# Side-chain replacements in a nanobody against a peptidase A2 domain-containing protein

The target is a peptidase A2 domain-containing protein from a Cloacimonadota bacterium.

Target sequence: MTVEGYIHQDGTPFIDVLLEIPNFRIRRKVSFLIDTGSPVTILSERDARKLKLNFKKMKIADDAIMGLGGFAETYVLQDVRLHFISNGHMIDLSLHNLFVSKAVTQDEDIINQIPSLLGRDVLRNFMLLFDEKKGTVSLQKTAQ

Starting nanobody, numbered sequentially rather than by an antibody scheme: EVQLVESGGGLVQAGGSLRLSCVASGISARLLLVAWYRQPPGNERDWVATIFKGATSYADSVKGRFTVSRDNAKNTLYLQMNSLEPEDTATYYCWDELRRIWGQGTLVTVSS

Modelled complex:
């Protein structure tokens, strides 16, 4: 089963995910940058704002949980669900920890351009096919 | 895994220059939003410089003396530090805002 993403003009691969956060009553589409360079999936401040998430109501991520070295403000949403929709099929994944970043920069124009990242914690469930020549990116469900 | 590796720190006399490097890797290892920070001994980390889509910005204390640049082919961020002063003594860190990754740091000591 294959879920198709898309590639922006700069060659950066993205995929649309229906993000469900039951404790906050959220079920909304978020575009994630597919990022094999990130061990974890991160919702950016830009996207958290679009979802109207209140940073004061989220749990602060422990350094032991994230391994971030201590001084960047990061929050965590627990027990979220990711729904990947392709041609009438839906692949559902549970994600124990979704990290939410509060940007270190204070420049609002920059904050509004920081994408959310789909990291290896999610990507390990799929085979990633990335073909820059054809301009295609997809995630294929592996049999496990 | 992706790591940020800083290099180029060392001991230099006041008025001298150093060039720091920060290297990253991975399929999306373009350094789209990257910054340098420094932590003076016994103090908190302070912002030094940022590069985003070719635009640069600097803290007032380093403006005109420090230059940040990027080599996208090597996935490397550079900090050129000129006219160094003893108050520039610190551990310098690079920061990848997208991945929320700090490097291990490189120590710069400026002697009078």
């Amino acid at each position: 089963m294959t879920v198709e993403g898309y590639i922006h003009q700069d060659g950066t691969p993205f995929i649309d995910v229906l993000l469900e956060i039951p404790n906050f009553r959220i079920r909304r589409k978020v575009s994630f940058l597919i990022d094999t360079g990130s061990p974890v999936t991160i919702l950016s401040e830009r996207d958290a704002r679009k979802l109207k998430l209140n940073f004061k109501k989220m749990k602060i991520a422990d350094d032991a949980i994230m391994g971030l070295g201590g001084f960047a403000e990061t929050y965590v949403l627990q027990d979220v669900r990711l729904h990947f929709i392709s041609n009438g099929h839906m692949i559902d994944l549970s994600l124990h920890n979704l990290f939410v970043s509060k940007a270190v920069t204070q420049d609002e124009d920059i904050i509004n351009q920081i994408p959310s990242l789909l990291g290896r914690d999610v990507l390990r469930n799929f085979m990633l096919l990335f073909d820059e020549k054809k301009g295609t990116v997809s995630l294929q469900k592996t049999a496990q | 895994e992706v790591q940020l590796v800083e290099s180029g720190g060392g001991l230099v006399q006041a008025g001298g220059s150093l060039r720091l490097s920060c290297v990253a890797s991975g399929i999306s290892a373009r350094l789209l939003l990257v910054a340098w920070y420094r932590q003076p001994p016994g103090n908190e980390r302070d912002w030094v410089a940022t590069i985003f889509k070719g635009a640069t910005s600097y803290a007032d204390s380093v403006k005109g003396r420090f230059t940040v640049s990027r080599d996208n082919a090597k996935n490397t961020l550079y900090l050129q530090m000129n006219s160094l002063e003893p108050e520039d003594t610190a551990t310098y860190y690079c920061w990848d805002e997208l991945r929320r990754i700090w490097g291990q740091g490189t120590l710069v000591t400026v002697s009078s």

All structures and binding outcomes here are computed predictions, untested by experiment.

## Trial 1: Glu97Asp

The binder's Glu97, in CDR3, rests against target Ala103 and Val104 and hydrogen-bonds to the Val104 backbone. I'd call Glu97Asp a big winner over the starting design for predicted binding, and it becomes the incumbent.

Asp97 keeps those contacts, while binder Leu33 and Ala35 now reach target Val104, and binder Phe52 reaches target Ile114. Aspartate offers the same carboxylate on a shorter arm, which probably lets the neighboring hydrophobic surfaces settle closer together.

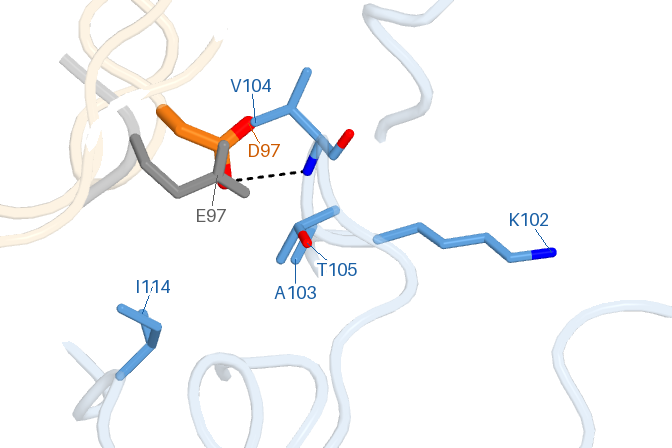
Glu97Asp, with the old side chain gray, the new one orange, and target residues including Ala103 and Val104 blue. Only one of the repeated predictions is pictured each time, with dashes for its possible hydrogen bonds; some don't hold up in repeat predictions, and the text doesn't count them.

## Trial 2: Leu33Phe + Lys53Gly + Gly54Asp + Ala55Ser

Leu33 in CDR1 sits against target Val104, Ile110 and Ile114. In CDR2, Lys53 hydrogen-bonds to target Gln113, Gly54 has no consistent partner, and Ala55 grazes target Ile110. There is reason to expect that these replacements make binding much weaker than the incumbent's.

No reliable bound arrangement emerges. Phenylalanine may crowd the hydrophobic patch that leucine fits, but its effect cannot be separated from the others.

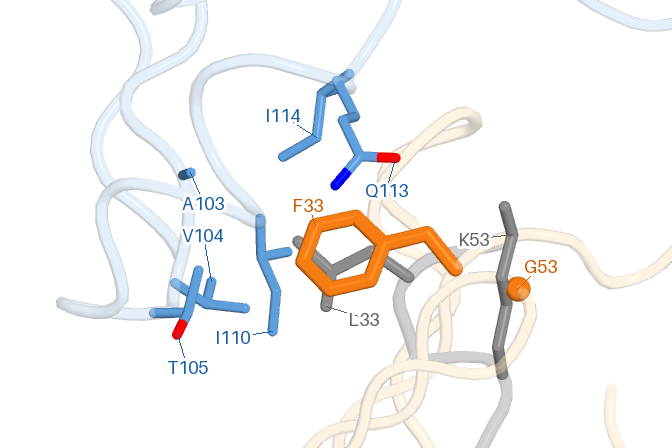
Leu33Phe and Lys53Gly beside target Val104, Ile110, Gln113 and Ile114.

## Trial 3: Ser28Asn + Leu32Phe + Thr50Ile + Arg100Thr

In CDR1, Ser28 brushes target Asp35 and Thr36, and Leu32 leans on target Ile114. CDR2's Thr50 just reaches target Val104. CDR3's Arg100 lies against target Ser101 and hydrogen-bonds to target Thr74 and the backbone of Glu73 and Lys102. With these replacements, the binder is predicted to hold the target far less firmly than the incumbent does.

Its placement is uncertain. Threonine is probably too short to reproduce arginine's hydrogen bonds, though any of the changes could contribute.

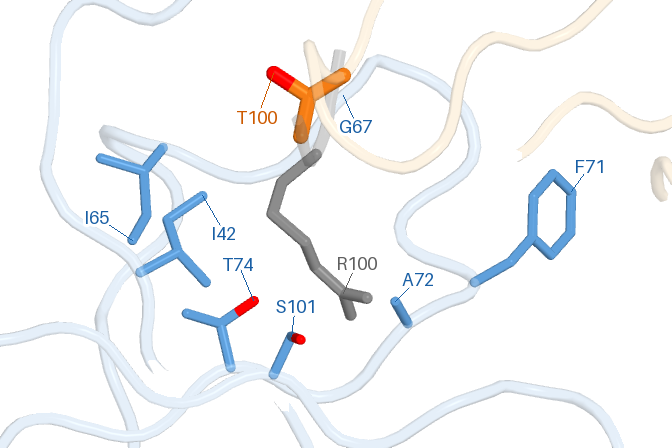
Arg100Thr with target Ile42, Ala72, Thr74 and Ser101.

## Trial 4: Ser28Thr + Phe52Leu + Lys53Gly + Gly54Glu

CDR2's Phe52 covers target Ile110, Gln113 and Ile114, and binder Lys53 bonds to that same glutamine. Binder Ser28 and Gly54 make little or no contact. Computed binding for this variant shows a large loss relative to the incumbent.

The model gives no trustworthy contacts. Losing both the aromatic ring and the neighboring hydrogen bond may loosen CDR2's grip.

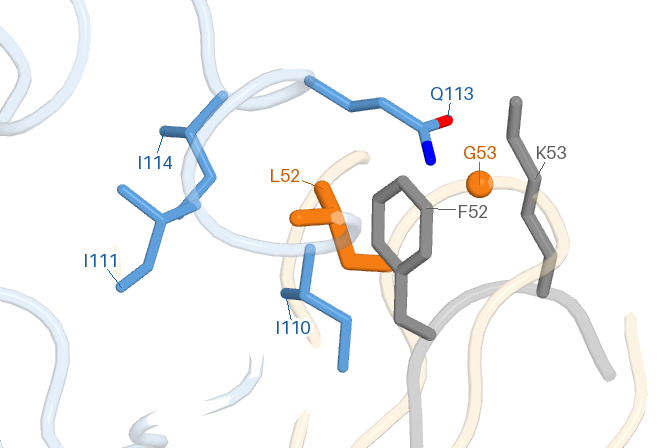
Phe52Leu and Lys53Gly near target Ile110, Gln113 and Ile114.

## Trial 5: Leu32Tyr + Lys53Asn + Arg99Gln

CDR3's Arg99 forms a salt bridge with target Asp35, while binder Leu32 and Lys53 meet target Ile114 and Gln113, respectively. When these replacements are introduced, the modelled complex is much weaker than the incumbent's.

Its geometry is unresolved. Neutral glutamine cannot balance an aspartate's charge, which makes the salt bridge a plausible but unproven explanation.

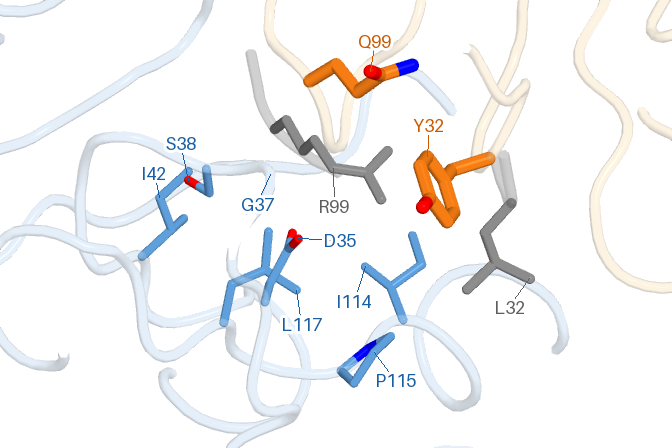
Arg99Gln and Leu32Tyr with target Asp35, Ile114 and Leu117.

## Trial 6: Ile27Leu

Ile27 in CDR1 skims target Thr36 and Gly37. The Ile27Leu variant is predicted to associate about as readily as the incumbent, so the replacement is not kept.

Leu27 makes the same light contact, and binder Ser28 gains a hydrogen bond to target Thr36 without evident benefit. Exchanging similar hydrophobic side chains probably matters little where contact is so slight.

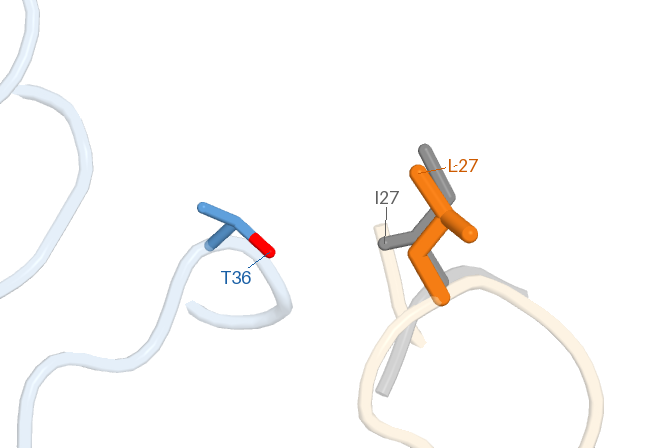
Ile27Leu beside target Thr36.

## Trial 7: Arg30Ser + Leu33Met + Arg99Asn + Arg100Leu

CDR1's Arg30 lightly meets target Asp10 and Thr12. Binder Leu33 occupies the hydrophobic patch, while CDR3's Arg99 and Arg100 supply the salt bridge and backbone hydrogen bonds. I'd call this set a heavy loser against the incumbent for predicted binding.

No convincing complex is found. Removing both CDR3 arginines likely strips away much of that loop's polar anchoring, although the CDR1 changes may also matter.

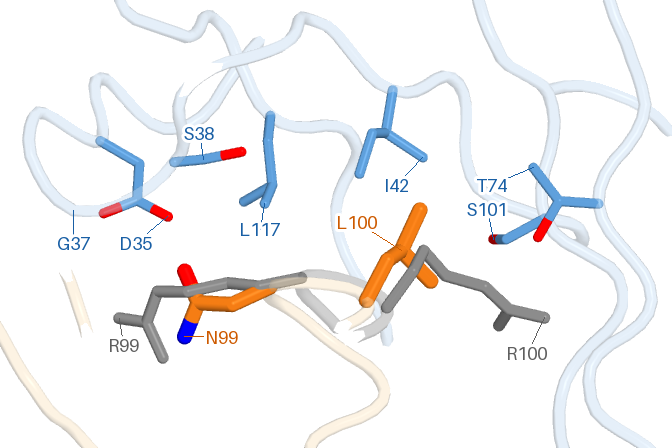
Arg100Leu and Arg99Asn laid onto the incumbent's pose, with target Asp35, Thr74 and Ser101.

## Trial 8: Thr50Asn + Phe52Ala + Leu98Ile + Arg100His

CDR3's Leu98 nestles against target Pro115 and Leu117. Binder Thr50 grazes target Val104, binder Phe52 covers the area around target Ile110, and binder Arg100 bonds to the target backbone. There is reason to expect far weaker binding than the incumbent's.

The binder cannot be placed reliably. Alanine gives up the ring's surface, isoleucine branches earlier than leucine, and histidine lacks arginine's reach, so several losses may add up.

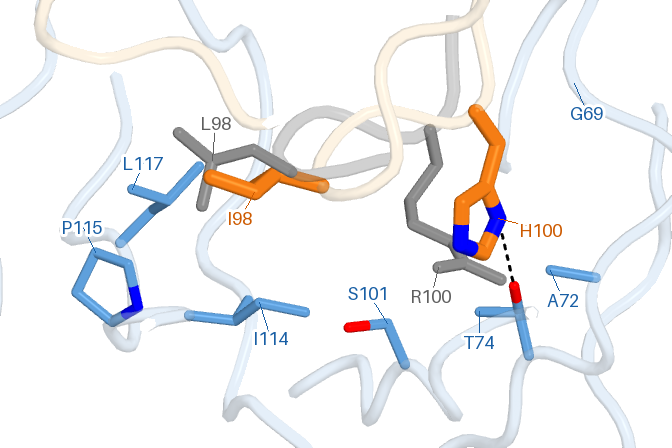
Arg100His and Leu98Ile near target Thr74, Ser101, Pro115 and Leu117.

## Trial 9: Arg100Asn

This trial changes only binder Arg100, the partner of target Glu73, Thr74, Ser101 and Lys102. With Arg100Asn, the binder is expected to hold the target much less firmly than the incumbent does.

This replacement alone leaves the complex poorly defined. Polarity is apparently insufficient: asparagine can donate hydrogen bonds, but lacks arginine's length, charge and broad guanidinium group.

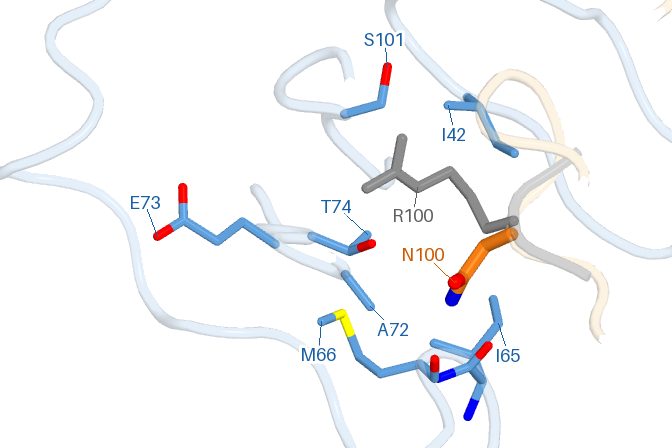
Arg100Asn superimposed on the incumbent's pose, with target Glu73, Thr74 and Ser101.

## Trial 10: Ser28Asn + Lys53Asp + Gly54Asp + Ala55Ser

Of these binder residues, only Lys53 makes a firm contact, with target Gln113. Ser28 and Ala55 brush the target, and Gly54 has no regular partner. The result for computed binding is a large loss relative to the incumbent.

No dependable structure explains it. Possibly the added aspartates are repelled by target Asp107 and Asp109, which lie near the surface CDR2 faces.

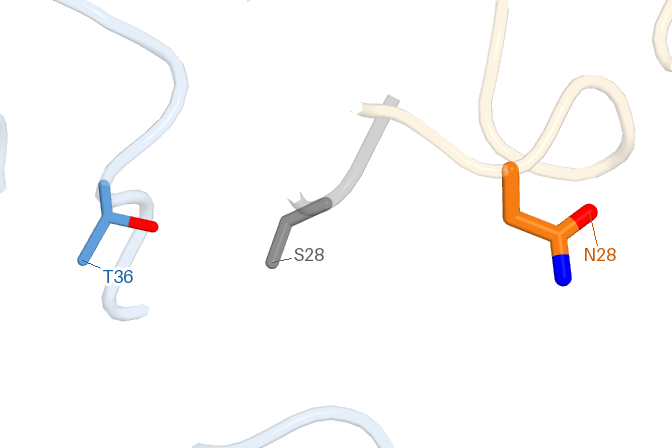
Ser28Asn overlaid on the incumbent's pose, beside target Thr36.

## Trial 11: Leu33Thr + Ala55Trp + Arg99Thr

Binder Leu33 contacts the hydrophobic patch, binder Ala55 skims its edge at target Ile110, and binder Arg99 pairs with target Asp35. When these are replaced, the predicted complex is far weaker than the incumbent's.

The new contacts are uncertain. The threonines probably sacrifice packing and charge pairing, so the result says little about tryptophan itself.

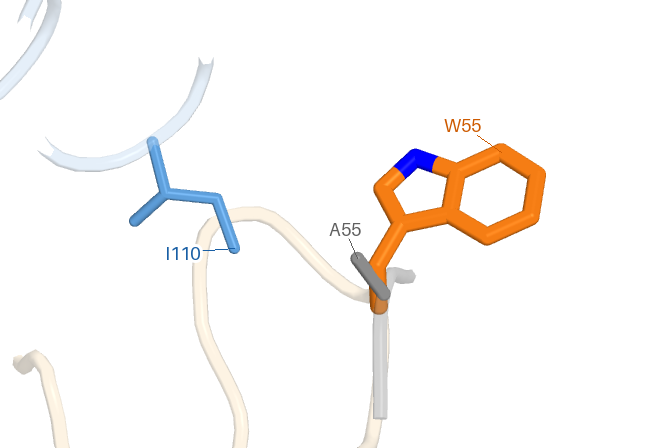
Ala55Trp placed on the incumbent's pose, beside target Ile110.

## Trial 12: Arg100Ile

Binder Arg100, which hydrogen-bonds to target Glu73, Thr74 and Lys102, gives way to a branched hydrocarbon. The variant is predicted to associate far less readily than the incumbent.

Here the contacts can be read: Ile100 lies against target Ile42, Met66 and Ser101, but the hydrogen bonds are gone. Together with Arg100Asn, this suggests that the site needs both reach and a polar tip, and that hydrophobic contact is a poor substitute.

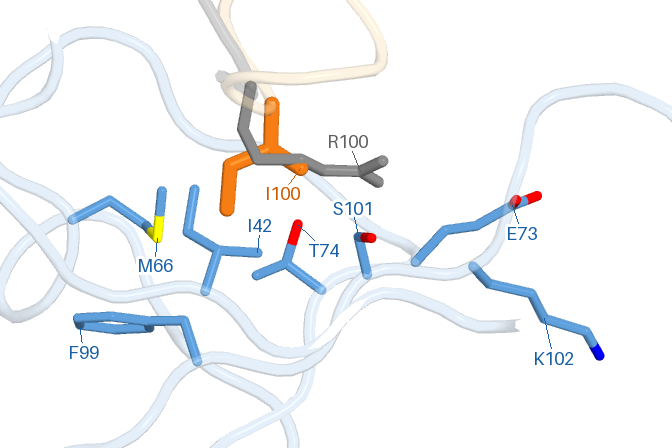
Arg100Ile among target Ile42, Met66, Thr74 and Ser101.

## Trial 13: Ile27Thr + Leu32Phe + Asp97Gly + Arg100Lys

Binder Asp97 and Arg100 both hydrogen-bond to the target backbone. Binder Ile27 brushes target Thr36 and Gly37, and binder Leu32 meets target Ile114. I'd call this combination a loser for predicted binding, far behind the incumbent.

The model settles on no clear arrangement. Lysine keeps the charge but not arginine's bonding geometry, and glycine removes a carboxylate while making CDR3 more flexible. Either could hurt, as could the CDR1 changes.

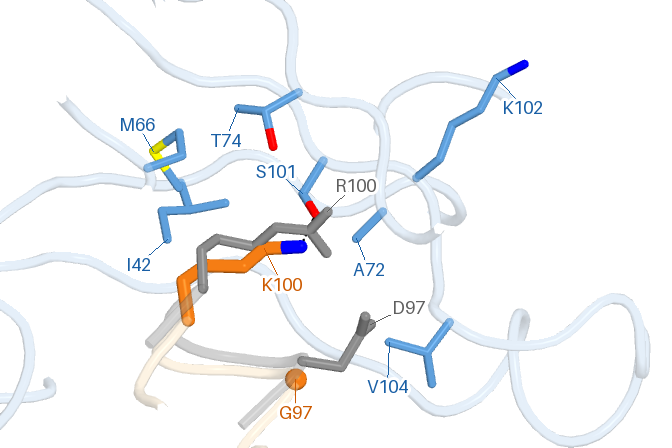
Arg100Lys and Asp97Gly with target Thr74, Lys102 and Val104.

## Trial 14: Leu33Asn

Binder Leu33 lies against target Val104, Ile110 and Ile114. There is reason to expect that Leu33Asn makes binding much weaker than the incumbent's.

The bound position becomes uncertain. Asparagine resembles leucine in shape, so the likely problem is a polar amide facing hydrocarbon side chains that offer it no hydrogen bonds.

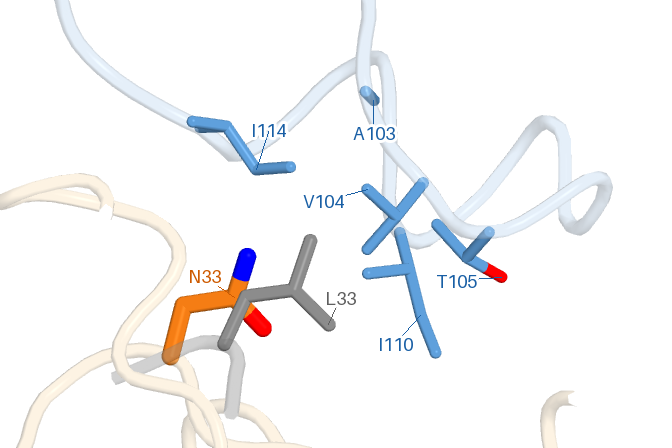
Leu33Asn with target Val104, Ile110 and Ile114.

## Trial 15: Ile27Gln + Lys53Asn + Arg100His

Binder Ile27 skims target Thr36 and Gly37, binder Lys53 bonds to target Gln113, and binder Arg100 bonds to target Thr74 and nearby backbone. With these replacements, the modelled binder holds the target far less firmly than the incumbent does.

No credible pose results. The loss fits the sensitivity already seen at position 100, although histidine is not tested alone.

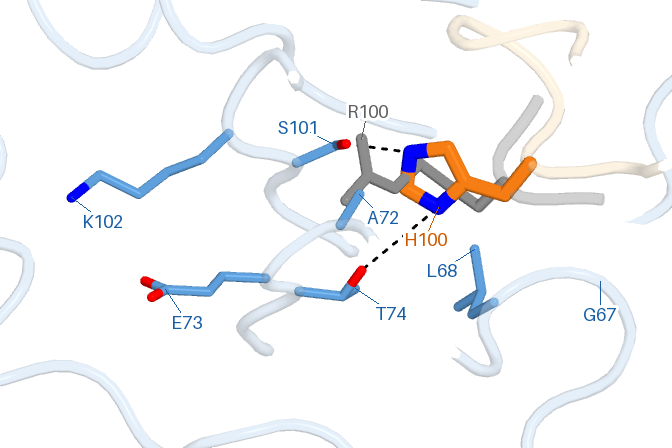
Arg100His near target Glu73, Thr74, Ser101 and Lys102.

## Trial 16: Leu32Asn + Lys53Gln + Leu98Met

Binder Leu32 rests on target Ile114, binder Lys53 bonds to target Gln113, and binder Leu98 meets target Pro115 and Leu117. Computed binding shows a gain over the incumbent, and all three replacements join Asp97 in the new incumbent.

Met98 spans target Ile114, Pro115 and Leu117. Asn32 only grazes target Ile114 and Pro115, and Gln53 brushes target Gln113 without a hydrogen bond. Flexible methionine may follow this hydrophobic surface better, but no trial isolates it. The old contacts at binder positions 32 and 53 appear dispensable in this combination.

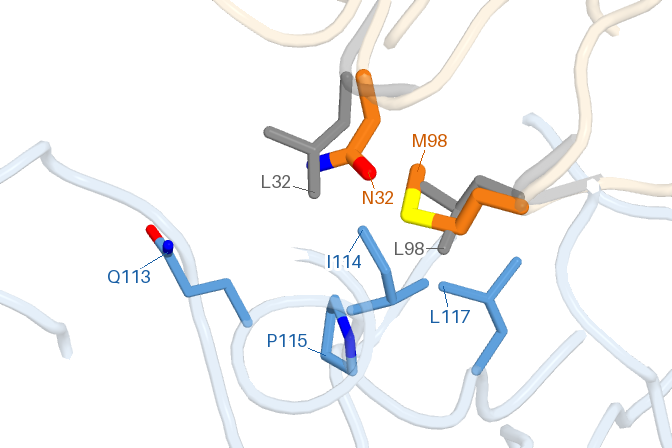
Leu98Met and Leu32Asn beside target Ile114, Pro115 and Leu117.

## Trial 17: Asn32Ser + Arg99Lys + Arg100Tyr

Binder Asn32 makes only light contact, while binder Arg99 pairs with target Asp35 and leans on target Leu117. Binder Arg100 now lies along target Ile42, Met66 and Ser101, bonding to target Thr74 and the backbone of Ala72 and Glu73. When these replacements are introduced, the predicted complex is much weaker than the incumbent's.

Its structure is unclear. A rigid tyrosine probably cannot mimic arginine's hydrogen bonds, and whether lysine would suffice at position 99 remains open.

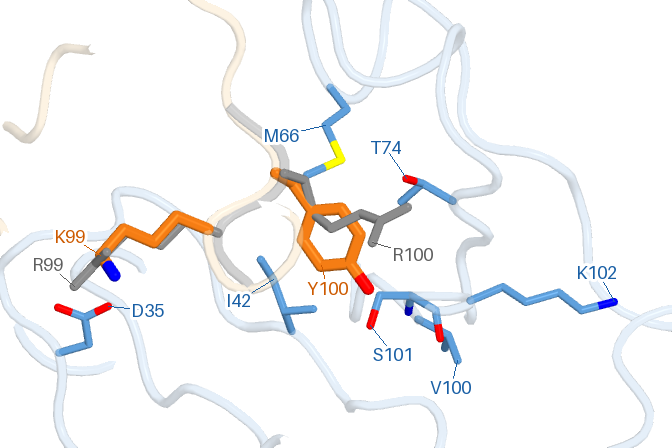
Arg100Tyr and Arg99Lys laid onto the incumbent's pose, with target Asp35, Ile42 and Thr74.

## Trial 18: Ser28Asn + Thr50Tyr + Gly54Glu + Ala55Arg

In the incumbent, Ser28 hydrogen-bonds to target Thr36. Binder Thr50 and Ala55 just reach target Val104 and Ile110, respectively, and binder Gly54 has no stable contact. The variant is predicted to associate more readily than the incumbent and takes its place.

Tyr50 covers target Val104, Thr105 and Ile110 and hydrogen-bonds to that threonine. Arg55 forms a salt bridge with target Asp107 and lies along target Ile110. Asn28 preserves serine's bond, while Glu54 finds no regular partner. Elsewhere, binder Trp47 gains contact with target Val104, and binder Phe52 loses target Ile114.

The larger side chains at positions 50 and 55 plausibly fill unused space with complementary chemistry, though the gain belongs to the whole set. Ser28Asn and Gly54Glu also appear in earlier losing sets, showing why a group's result cannot be assigned to each member.

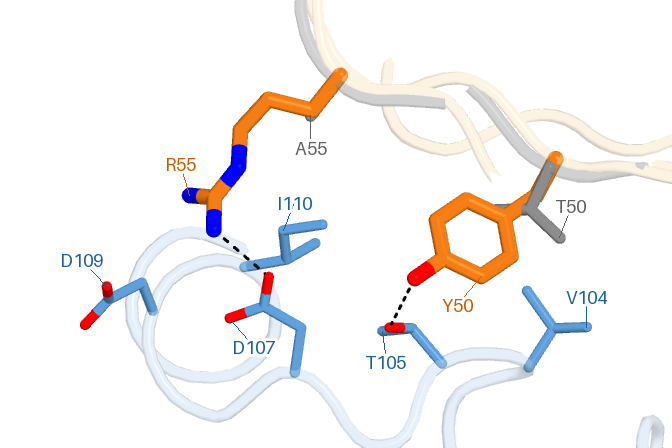
Thr50Tyr and Ala55Arg with target Val104, Thr105, Asp107 and Ile110.

## The resulting design

The best design comes from trial 18 and carries Ser28Asn + Leu32Asn + Thr50Tyr + Lys53Gln + Gly54Glu + Ala55Arg + Glu97Asp + Leu98Met. Its predicted binding is far better than the starting nanobody's, and its interface is modelled with confidence.

Final sequence: EVQLVESGGGLVQAGGSLRLSCVASGINARLNLVAWYRQPPGNERDWVAYIFQERTSYADSVKGRFTVSRDNAKNTLYLQMNSLEPEDTATYYCWDDMRRIWGQGTLVTVSS

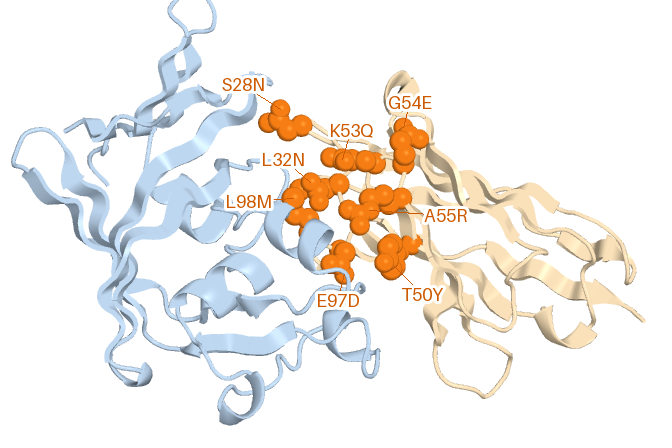
The whole final complex, with the target pale blue, the binder pale orange, and side chains that differ from the start as orange spheres.

## What this target wants from a binder

In CDR3, the predictions favor a short aspartate at 97 for the target's Val104 backbone and arginine at 100 for target Glu73, Thr74 and Lys102. In CDR1, they favor hydrophobic leucine at 33 against target Val104 and Ile114. Single replacements support each of these preferences.

Grouped replacements and modelled contacts suggest the rest: arginine at 99 for target Asp35, a flexible hydrophobic residue at 98 for target Ile114, Pro115 and Leu117, aromatic rings at 50 and 52 around target Ile110, and a long, positive side chain at 55 for target Asp107. Binder Asn28 and Arg30 add polar contacts, and the unchanged framework residues Tyr37, Trp47 and Trp102 add packing.

The predictions argue against short polar or purely hydrophobic residues at 100 and a polar amide at 33. More tentatively, they discourage removing the charge at 99, shrinking the ring at 52, or making both 53 and 54 acidic. They favor preserving these anchors while extending lightly engaged positions toward matching target chemistry.